# Nanobody mutations at an oxidoreductase interface

Target, an oxidoreductase from a Gammaproteobacteria bacterium: MRLITTVNGYPERQEIDSIWSGYDEPLRLDDEAPRSKAASSLQIEADALPDAFQPHLETTRLILLHLPVFTDGRPYSLAAMLRQHYRYGGEIRIFGDVRAAQLDHLHRCGINSFVLKEDQDAASALDQIGYFSKWYQPNISA

Starting nanobody binder, numbered sequentially along the chain: DVQLQASGGGSVQAGGSLRLSCVASQNLNSTVERGWYRQVPGSQRERVALIYLDETEYAGSVEGRFTISRDNAKNSIYLQMNNLKPEDSAVYYCRAFLWNEYWGQGTQVTVSS

Structure prediction before any mutation:
């Protein structure tokens, strides 16, 4: 699997063997498991409700968002809610039907980690993110 | 839309101490990376200290002398600066990194020999 990230303020590419690479196996909120335990990694589906994920936002290092089909707008809305309303500062990683052409829009919604669909061109995906990564450079002029 | 306000700068003699504060206009929890940077005229802004969750990182030049801390109830971070040296004289800026960055206005620190 190919991972593209901007978590360090510039685009990086790596080969990974799991969608949670670099973290612990995630708690899945759509399972019947208890929700009282704080999790360091969290996986949420496109239809997740705030009551289910809100208790984990203070401690979670990784949130995995599932994109079932590239035209589904719900994961975009979830990412925006996590950043703008909840001010979640951890890594938001998207997986599923993640296509190179969508990376710019996904990134503008607050997603900073992308597991590409297997048929996607990683070089094209890097170009999309690399073009915009210069906007993360510190503005040090007064 | 996050605004950061830095304060606590001033003039001290070498060996003295200062404590900088940076308050955010909104709740920022421990998953938002916060930090302090400094800049002297004619140089690039350099990283001084970072805090993320319960983890901290320092520039080698300040390690052991400076301590970053966070108070989430006050939406604030702090930089305790001890054993100050003339080389520490700079404008100090606070930063919050959500997935984009936010900067405070600088606060001047001047250390005289």
């Amino acid at each position: 699997m190919r991972l593209i990230t901007t978590v360090n303020g510039y685009p990086e590419r790596q080969e990974i063997d799991s969608i949670w690479s670099g973290y612990d196996e995630p708690l899945r909120l759509d399972d019947e498991a208890p929700r009282s335990k704080a999790a360091s990694s969290l996986q949420i589906e496109a239809d997740a409700l705030p009551d289910a994920f809100q208790p984990h936002l203070e401690t979670t290092r990784l949130i995995l968002l599932h994109l079932p089909v590239f035209t589904d707008g719900r994961p975009y809305s979830l990412a925006a809610m996590l950043r703008q309303h909840y001010r979640y500062g951890g890594e938001i990683r998207i997986f599923g039907d993640v296509r190179a052409a969508q990376l710019d829009h996904l990134h503008r919604c607050g997603i900073n980690s992308f597991v590409l669909k297997e048929d996607q061109d990683a070089a094209s995906a890097l170009d999309q993110i690399g073009y915009f990564s210069k906007w993360y450079q510190p503005n040090i002029s007064a | 839309d996050v605004q950061l306000q830095a304060s606590g700068g001033g003039s001290v003699q070498a060996g003295g101490s200062l404590r900088l504060s940076c308050v955010a206009s909104q709740n920022l929890n421990s998953t938002v990376e916060r930090g302090w940077y400094r800049q002297v005229p004619g140089s690039q802004r350099e990283r001084v200290a970072l805090i993320y969750l319960d983890e901290t990182e320092y520039a080698g030049s300040v390690e052991g002398r400076f301590t970053i801390s966070r108070d989430n109830a006050k939406n604030s971070i702090y930089l305790q600066m001890n054993n100050l040296k003339p080389e520490d004289s700079a404008v100090y800026y606070c930063r919050a990194f959500l997935w984009n960055e936010y900067w405070g206005q600088g606060t001047q620190v001047t250390v005289s020999s």

Every structure and outcome here is a computed prediction, with nothing measured in a laboratory.

## CDR3 and CDR2

Q: What does W99Q, in the binder's CDR3, do to the starting design?

A: Predicted binding is far weaker. W99 lies against target R83 and G110 and hydrogen-bonds to the backbone of target H107, whereas the mutant cannot be placed reliably. Glutamine can donate a hydrogen bond too, so the missing ingredient is probably the broad indole surface.

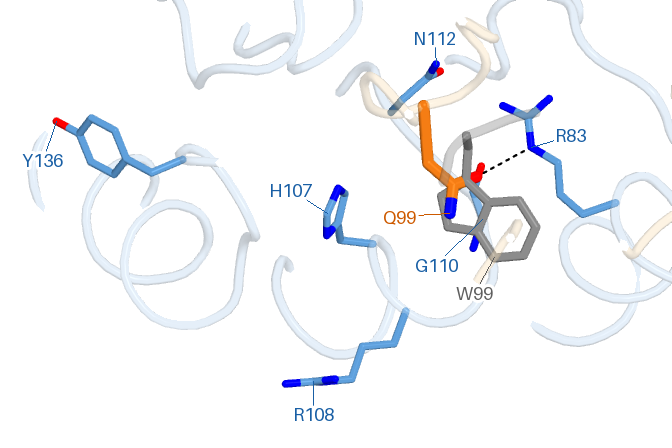
Binder mutation W99Q, with the old side chain gray, the new one orange, and target residues including R83, H107 and G110 blue. Each close-up shows one of several predicted models, with close polar atoms joined by dashes; some don't hold up in repeat predictions, and the text doesn't count them.

Q: How does the starting design respond to L53V/L98R/E101L, across CDR2 and CDR3?

A: The calculation strongly disfavors it. Binder L53, L98 and E101 originally touch target R61, R87 and Y136, respectively, and the mutant has no dependable binding geometry. Arginine beside target R87 may cause charge repulsion, although the three effects cannot be separated.

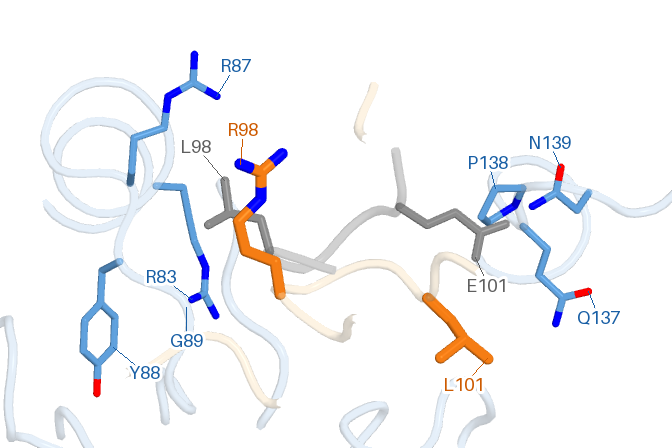
Binder mutations L98R/E101L, with target R83, R87, Q137 and P138.

Q: What follows from E55D/F97Y in the same two loops?

A: This is a predicted gain, and the mutant becomes the running best. The shorter D55 keeps the salt bridge to target R61. The ring at binder position 97 leaves target Y136 for target V7 and hydrogen-bonds to the backbone of target T6, plausibly through its new hydroxyl. Either mutation could be responsible.

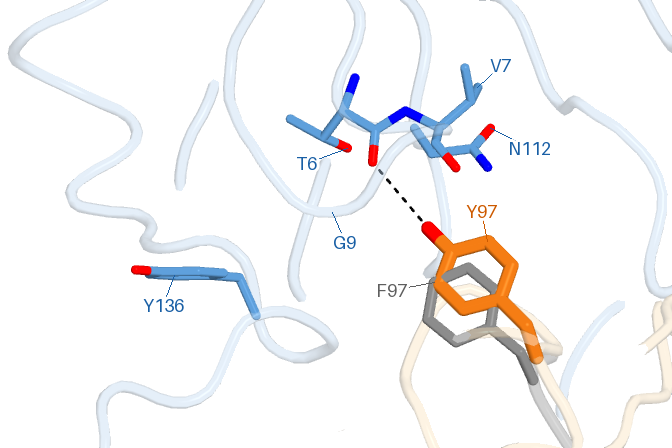
Binder mutation F97Y, with target T6, V7 and Y136.

Q: How does L98Y in CDR3 compare with the running best?

A: The modelled interface deteriorates. Y98 rests on target R87 as leucine does and adds a hydrogen bond to it, but binder W99 loses its bond to the target H107 backbone. The larger ring may disturb the loop enough to outweigh the new bond.

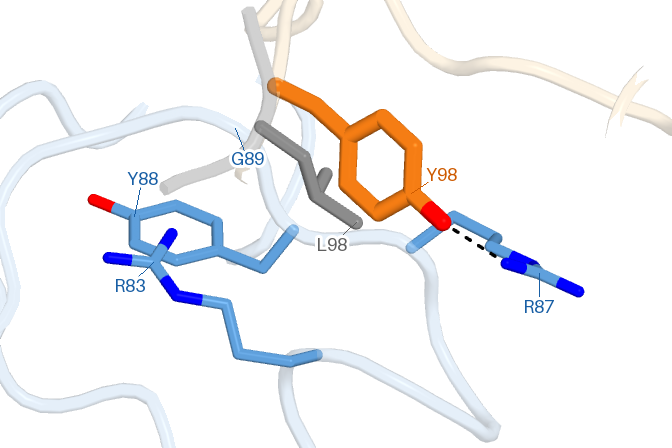
Binder mutation L98Y, with target R83, R87, Y88 and G89.

## Across the three CDR loops

Q: What happens with N29A/D55W/L98K, one mutation in each CDR?

A: A large predicted loss results, with no trustworthy placement. The mutations replace N29 beside target E58, remove the acid paired with target R61, and put a positive charge near target R87. Poorer charge matching is a plausible cause.

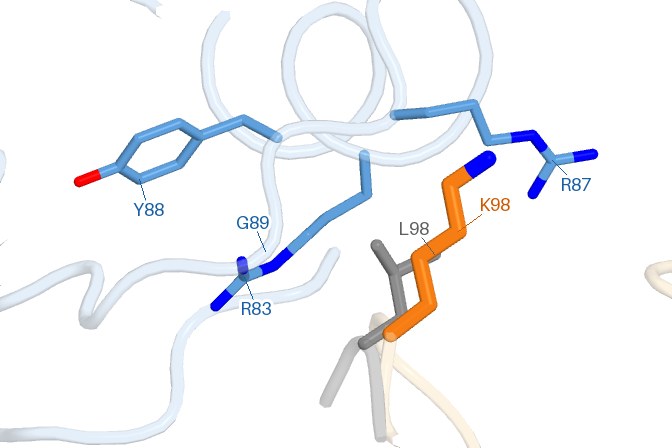
Binder mutation L98K laid onto the earlier design's pose, with target R83 and R87.

Q: How does N27G/L53F/L98G, also spanning all three CDRs, fare?

A: It is favored by the calculation and becomes the running best. F53 adds target T60 to leucine's contacts with target T59 and R61. G27 gives up a marginal contact with target R87, while G98 leaves that arginine and only grazes target G89. The binder shifts, and its W99 loses the bond to target H107, so that bond appears dispensable. Broader CDR2 packing or extra room in CDR3 could explain the gain.

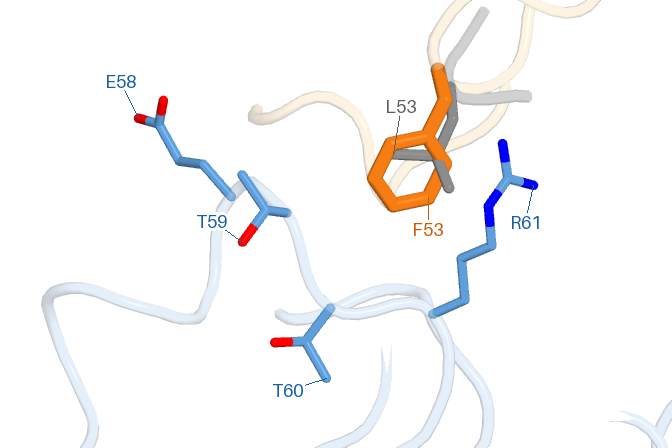
Binder mutation L53F, with target T59, T60 and R61.

## CDR2 and the CDR3 tip

Q: What is the effect of Y52F/F53L in CDR2 together with G98Y in CDR3?

A: The mutant is expected to reduce affinity greatly, and its placement is uncertain. In the running best, Y52 brushes target R61 and G90, and F53 covers target T59 through R61. Tyrosine at binder position 98 is a suspect, having already been disfavored alone.

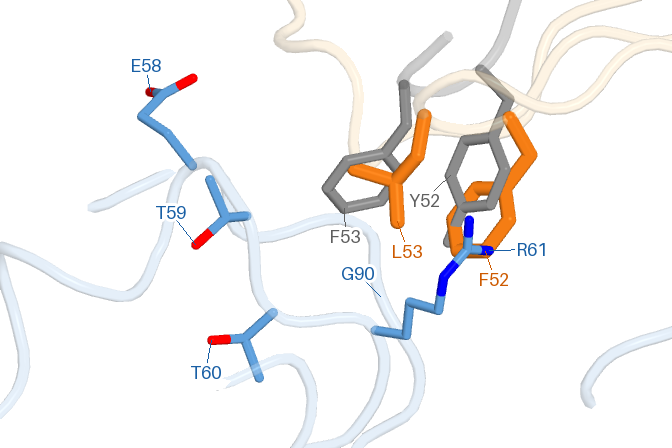
Binder mutations Y52F/F53L, with target T59, T60, R61 and G90.

Q: What about Y52R/F53W in CDR2 with N100Y in CDR3?

A: The modelled interface deteriorates sharply. R52 skims target N8, W53 keeps only target R61, and Y100 leans more fully on target R87 than asparagine does. As the binder moves, its N29 and S30 gain hydrogen bonds to the target backbone, but N29 leaves target E58, and T31 loses its packing against target Y88 and its bond to target G89. The new bonds apparently do not compensate.

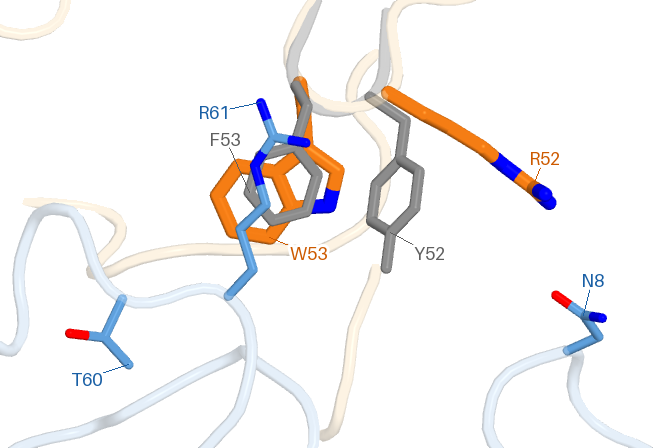
Binder mutations Y52R/F53W, the old binder laid onto the new pose, with target N8, T60 and R61.

Q: How does F53L/G98Y behave with binder Y52 left in place?

A: Predicted binding is again far weaker, with no reliable geometry, so this loss does not require Y52F. The mutant removes the ring covering target T59 through R61 and adds bulk near target G89, and either could contribute.

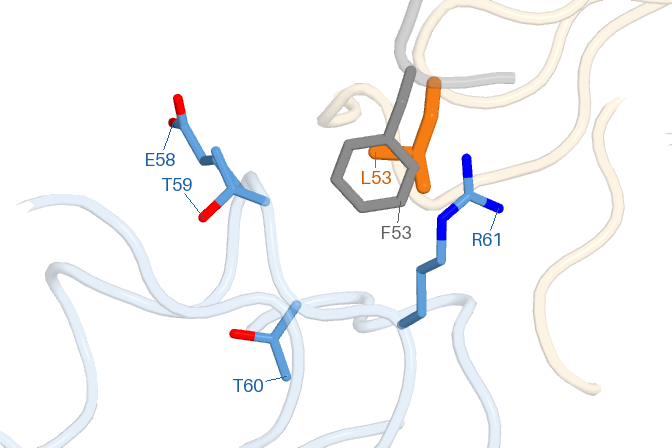
Binder mutation F53L, with target E58, T59, T60 and R61.

## CDR1 and its neighboring loops

Q: What comes of L28F/N29L in CDR1 combined with Y102H in CDR3?

A: The calculation disfavors it. L29 reaches target L57 and Y88 as well as E58, and binder S30 gains hydrogen bonds to that glutamate. However, F28 loses leucine's packing against target R87, and H102 loses tyrosine's hydrogen bond to it. The looser hold on this arginine may outweigh the additions.

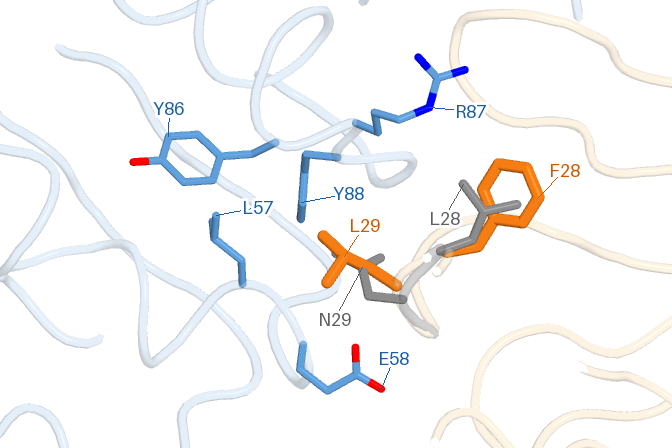
Binder mutations L28F/N29L, with target L57, E58, R87 and Y88.

Q: What does T31W/Y52F/G98N, one mutation per CDR, do?

A: It brings a large predicted loss and no credible placement. Binder T31 sits against target Y88 and G89 and bonds to the latter's backbone, a close fit that probably cannot take tryptophan. The other mutations alter only light contacts but may also matter.

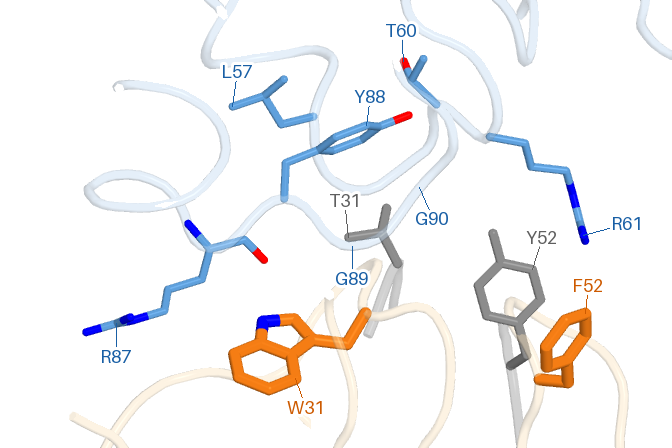
Binder mutations T31W/Y52F laid onto the earlier design's pose, with target R61, Y88, G89 and G90.

Q: How does N29I/Y52F/F53L, in CDR1 and CDR2, compare?

A: Predicted binding is stronger, making this the running best. I29 trades asparagine's contact with target E58 for target L57 and Y88, suitable partners for a hydrophobic side chain. Binder S30 gains hydrogen bonds to target E58, and binder T31 bonds to the target L57 backbone while giving up packing and a hydrogen bond at target G89. F52 remains peripheral and L53 loses target T60, so CDR1 seems the likelier source of the gain.

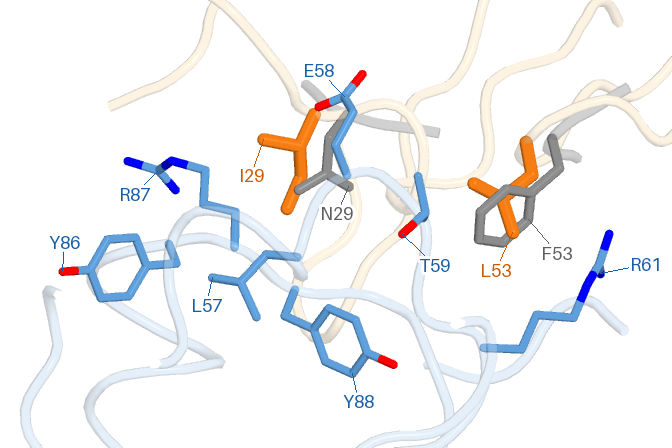
Binder mutations N29I/F53L, with target L57, E58, T59, R61 and Y88.

## CDR2 beside target T59 and R61

Q: What does the CDR2 mutation L53I do alone?

A: It is expected to enhance affinity and joins the running best. Both isomers touch target T59 and R61. Binder T31 gains packing against target E58, while binder N72 and Y102 lose hydrogen bonds to target E58 and R87, respectively. Isoleucine's branching near the backbone may seat the loop better, but the contacts do not clearly explain the gain.

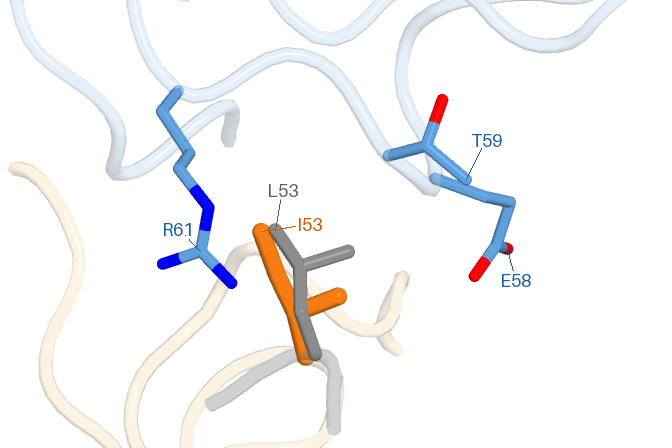
Binder mutation L53I, with target E58, T59 and R61.

Q: What results from I53L/D55E, also in CDR2?

A: The result is a predicted loss. Packing against target T59 and R61 and the salt bridge to the latter persist, but binder T31 no longer rests on target E58. Undoing L53I could suffice as an explanation, leaving the preferred acid length unresolved.

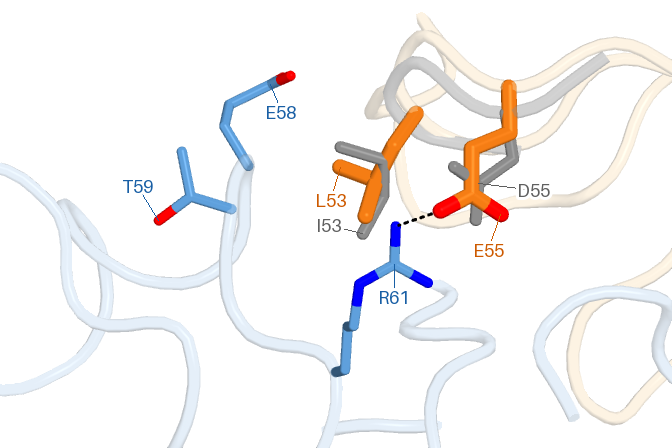
Binder mutations I53L/D55E, with target E58, T59 and R61.

## CDR3 together with CDR1 and CDR2

Q: How does the running best respond to T31Y in CDR1 with R95Y/W99S in CDR3?

A: Predicted binding weakens greatly, and no convincing complex emerges. Binder R95 has no consistent contact, but T31 fits among target L57, E58, Y88 and G89, and W99 spans target R83, H107, G110 and N112. Crowding the first site and emptying the second are both plausible causes.

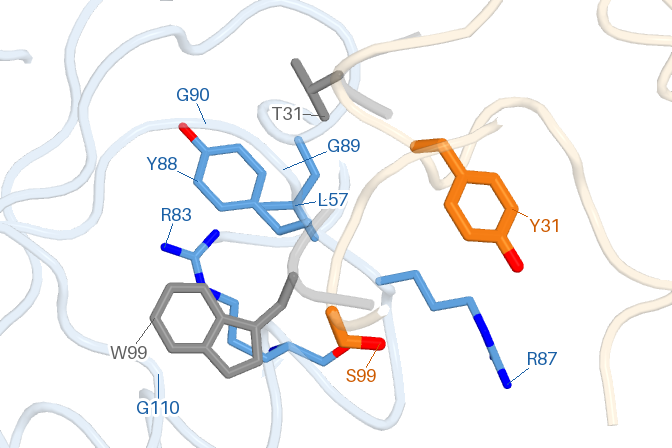
Binder mutations T31Y/W99S laid onto the earlier design's pose, with target L57, R83, Y88 and G110.

Q: What is the outcome of L28I/S30E in CDR1 with Y97L in CDR3?

A: The mutant is heavily disfavored by the calculation and cannot be positioned with confidence. Beforehand, L28 only brushes target R87 and Y97 has no lasting contact. That points tentatively to S30E, which replaces a hydrogen-bond partner of target E58 with a like charge.

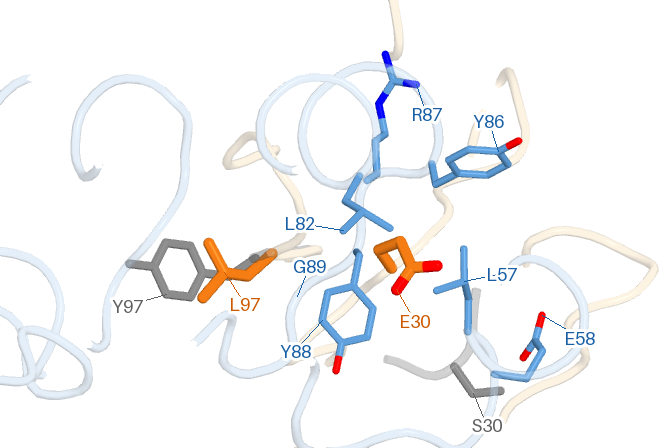
Binder mutations S30E/Y97L laid onto the earlier design's pose, with target E58, Y86 and R87.

Q: What happens with I53L/G98L, in CDR2 and CDR3?

A: The modelled interface becomes much poorer. L53 keeps target T59 and R61, and L98 reaches target R87, which glycine does not. The binder shifts: its T31 gains a backbone bond to target G90, but its V2 and V32 leave target R87 and its S30 loses a bond to target E58. Reversing L53I alone costs less, suggesting that bulk at position 98 displaces better contacts.

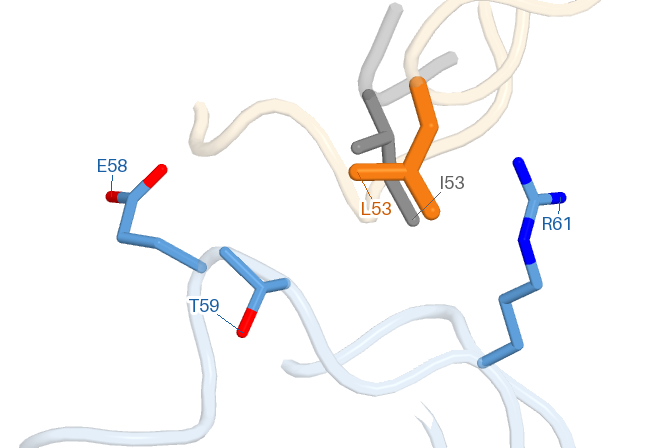
Binder mutation I53L, with target E58, T59 and R61.

Q: How does S30I/I53L/W99F, across all three CDRs, fare?

A: Expected affinity falls steeply, and the binding geometry is unresolved. I30 lacks the hydroxyl that serine offers target E58, L53 undoes an earlier gain, and F99 has less surface than tryptophan for the patch around target R83 and G110. Their separate shares are unknown.

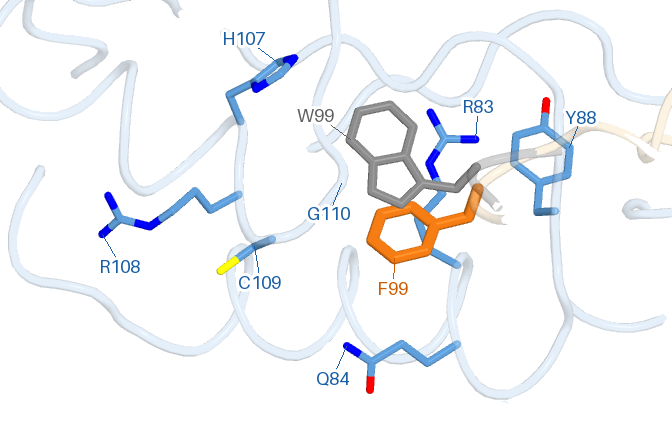
Binder mutation W99F laid onto the earlier design's pose, with target R83, H107 and G110.

## The whole interface

The overall best carries N27G/N29I/Y52F/L53I/E55D/F97Y/L98G, with a confidently modelled interface and far stronger predicted binding than the start.

Its sequence: DVQLQASGGGSVQAGGSLRLSCVASQGLISTVERGWYRQVPGSQRERVALIFIDDTEYAGSVEGRFTISRDNAKNSIYLQMNNLKPEDSAVYYCRAYGWNEYWGQGTQVTVSS

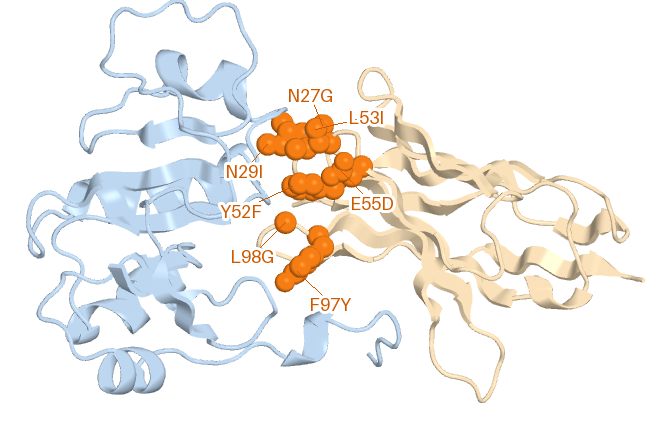
The final complex, with the target pale blue, the binder pale orange, and side chains that differ from the start as orange spheres.

In CDR1, the predictions favor a hydrophobic I29 against target L57, E58 and Y88, followed by small hydroxyl-bearing residues: S30 bonds to target E58, and T31 to the backbone of target L57 and G89. In CDR2, they favor isoleucine over leucine at position 53, against target T59 and R61, and an acid at 55 to pair with that arginine. Binder F52 rests on target G90.

In CDR3, they favor glycine at 98 and tryptophan at 99, whose indole covers target R83, H107, G110 and N112. Target R87 is held by a salt bridge from binder D1, a hydrogen bond from binder Q26, and packing from binder V2 and V32.

The predictions argue against replacing binder W99 or placing a bulky side chain at 98. Less certainly, because these mutations come only in combinations, they also discourage positive charge at 98, large rings at 31, and losing the hydroxyl at 30 or the acid at 55.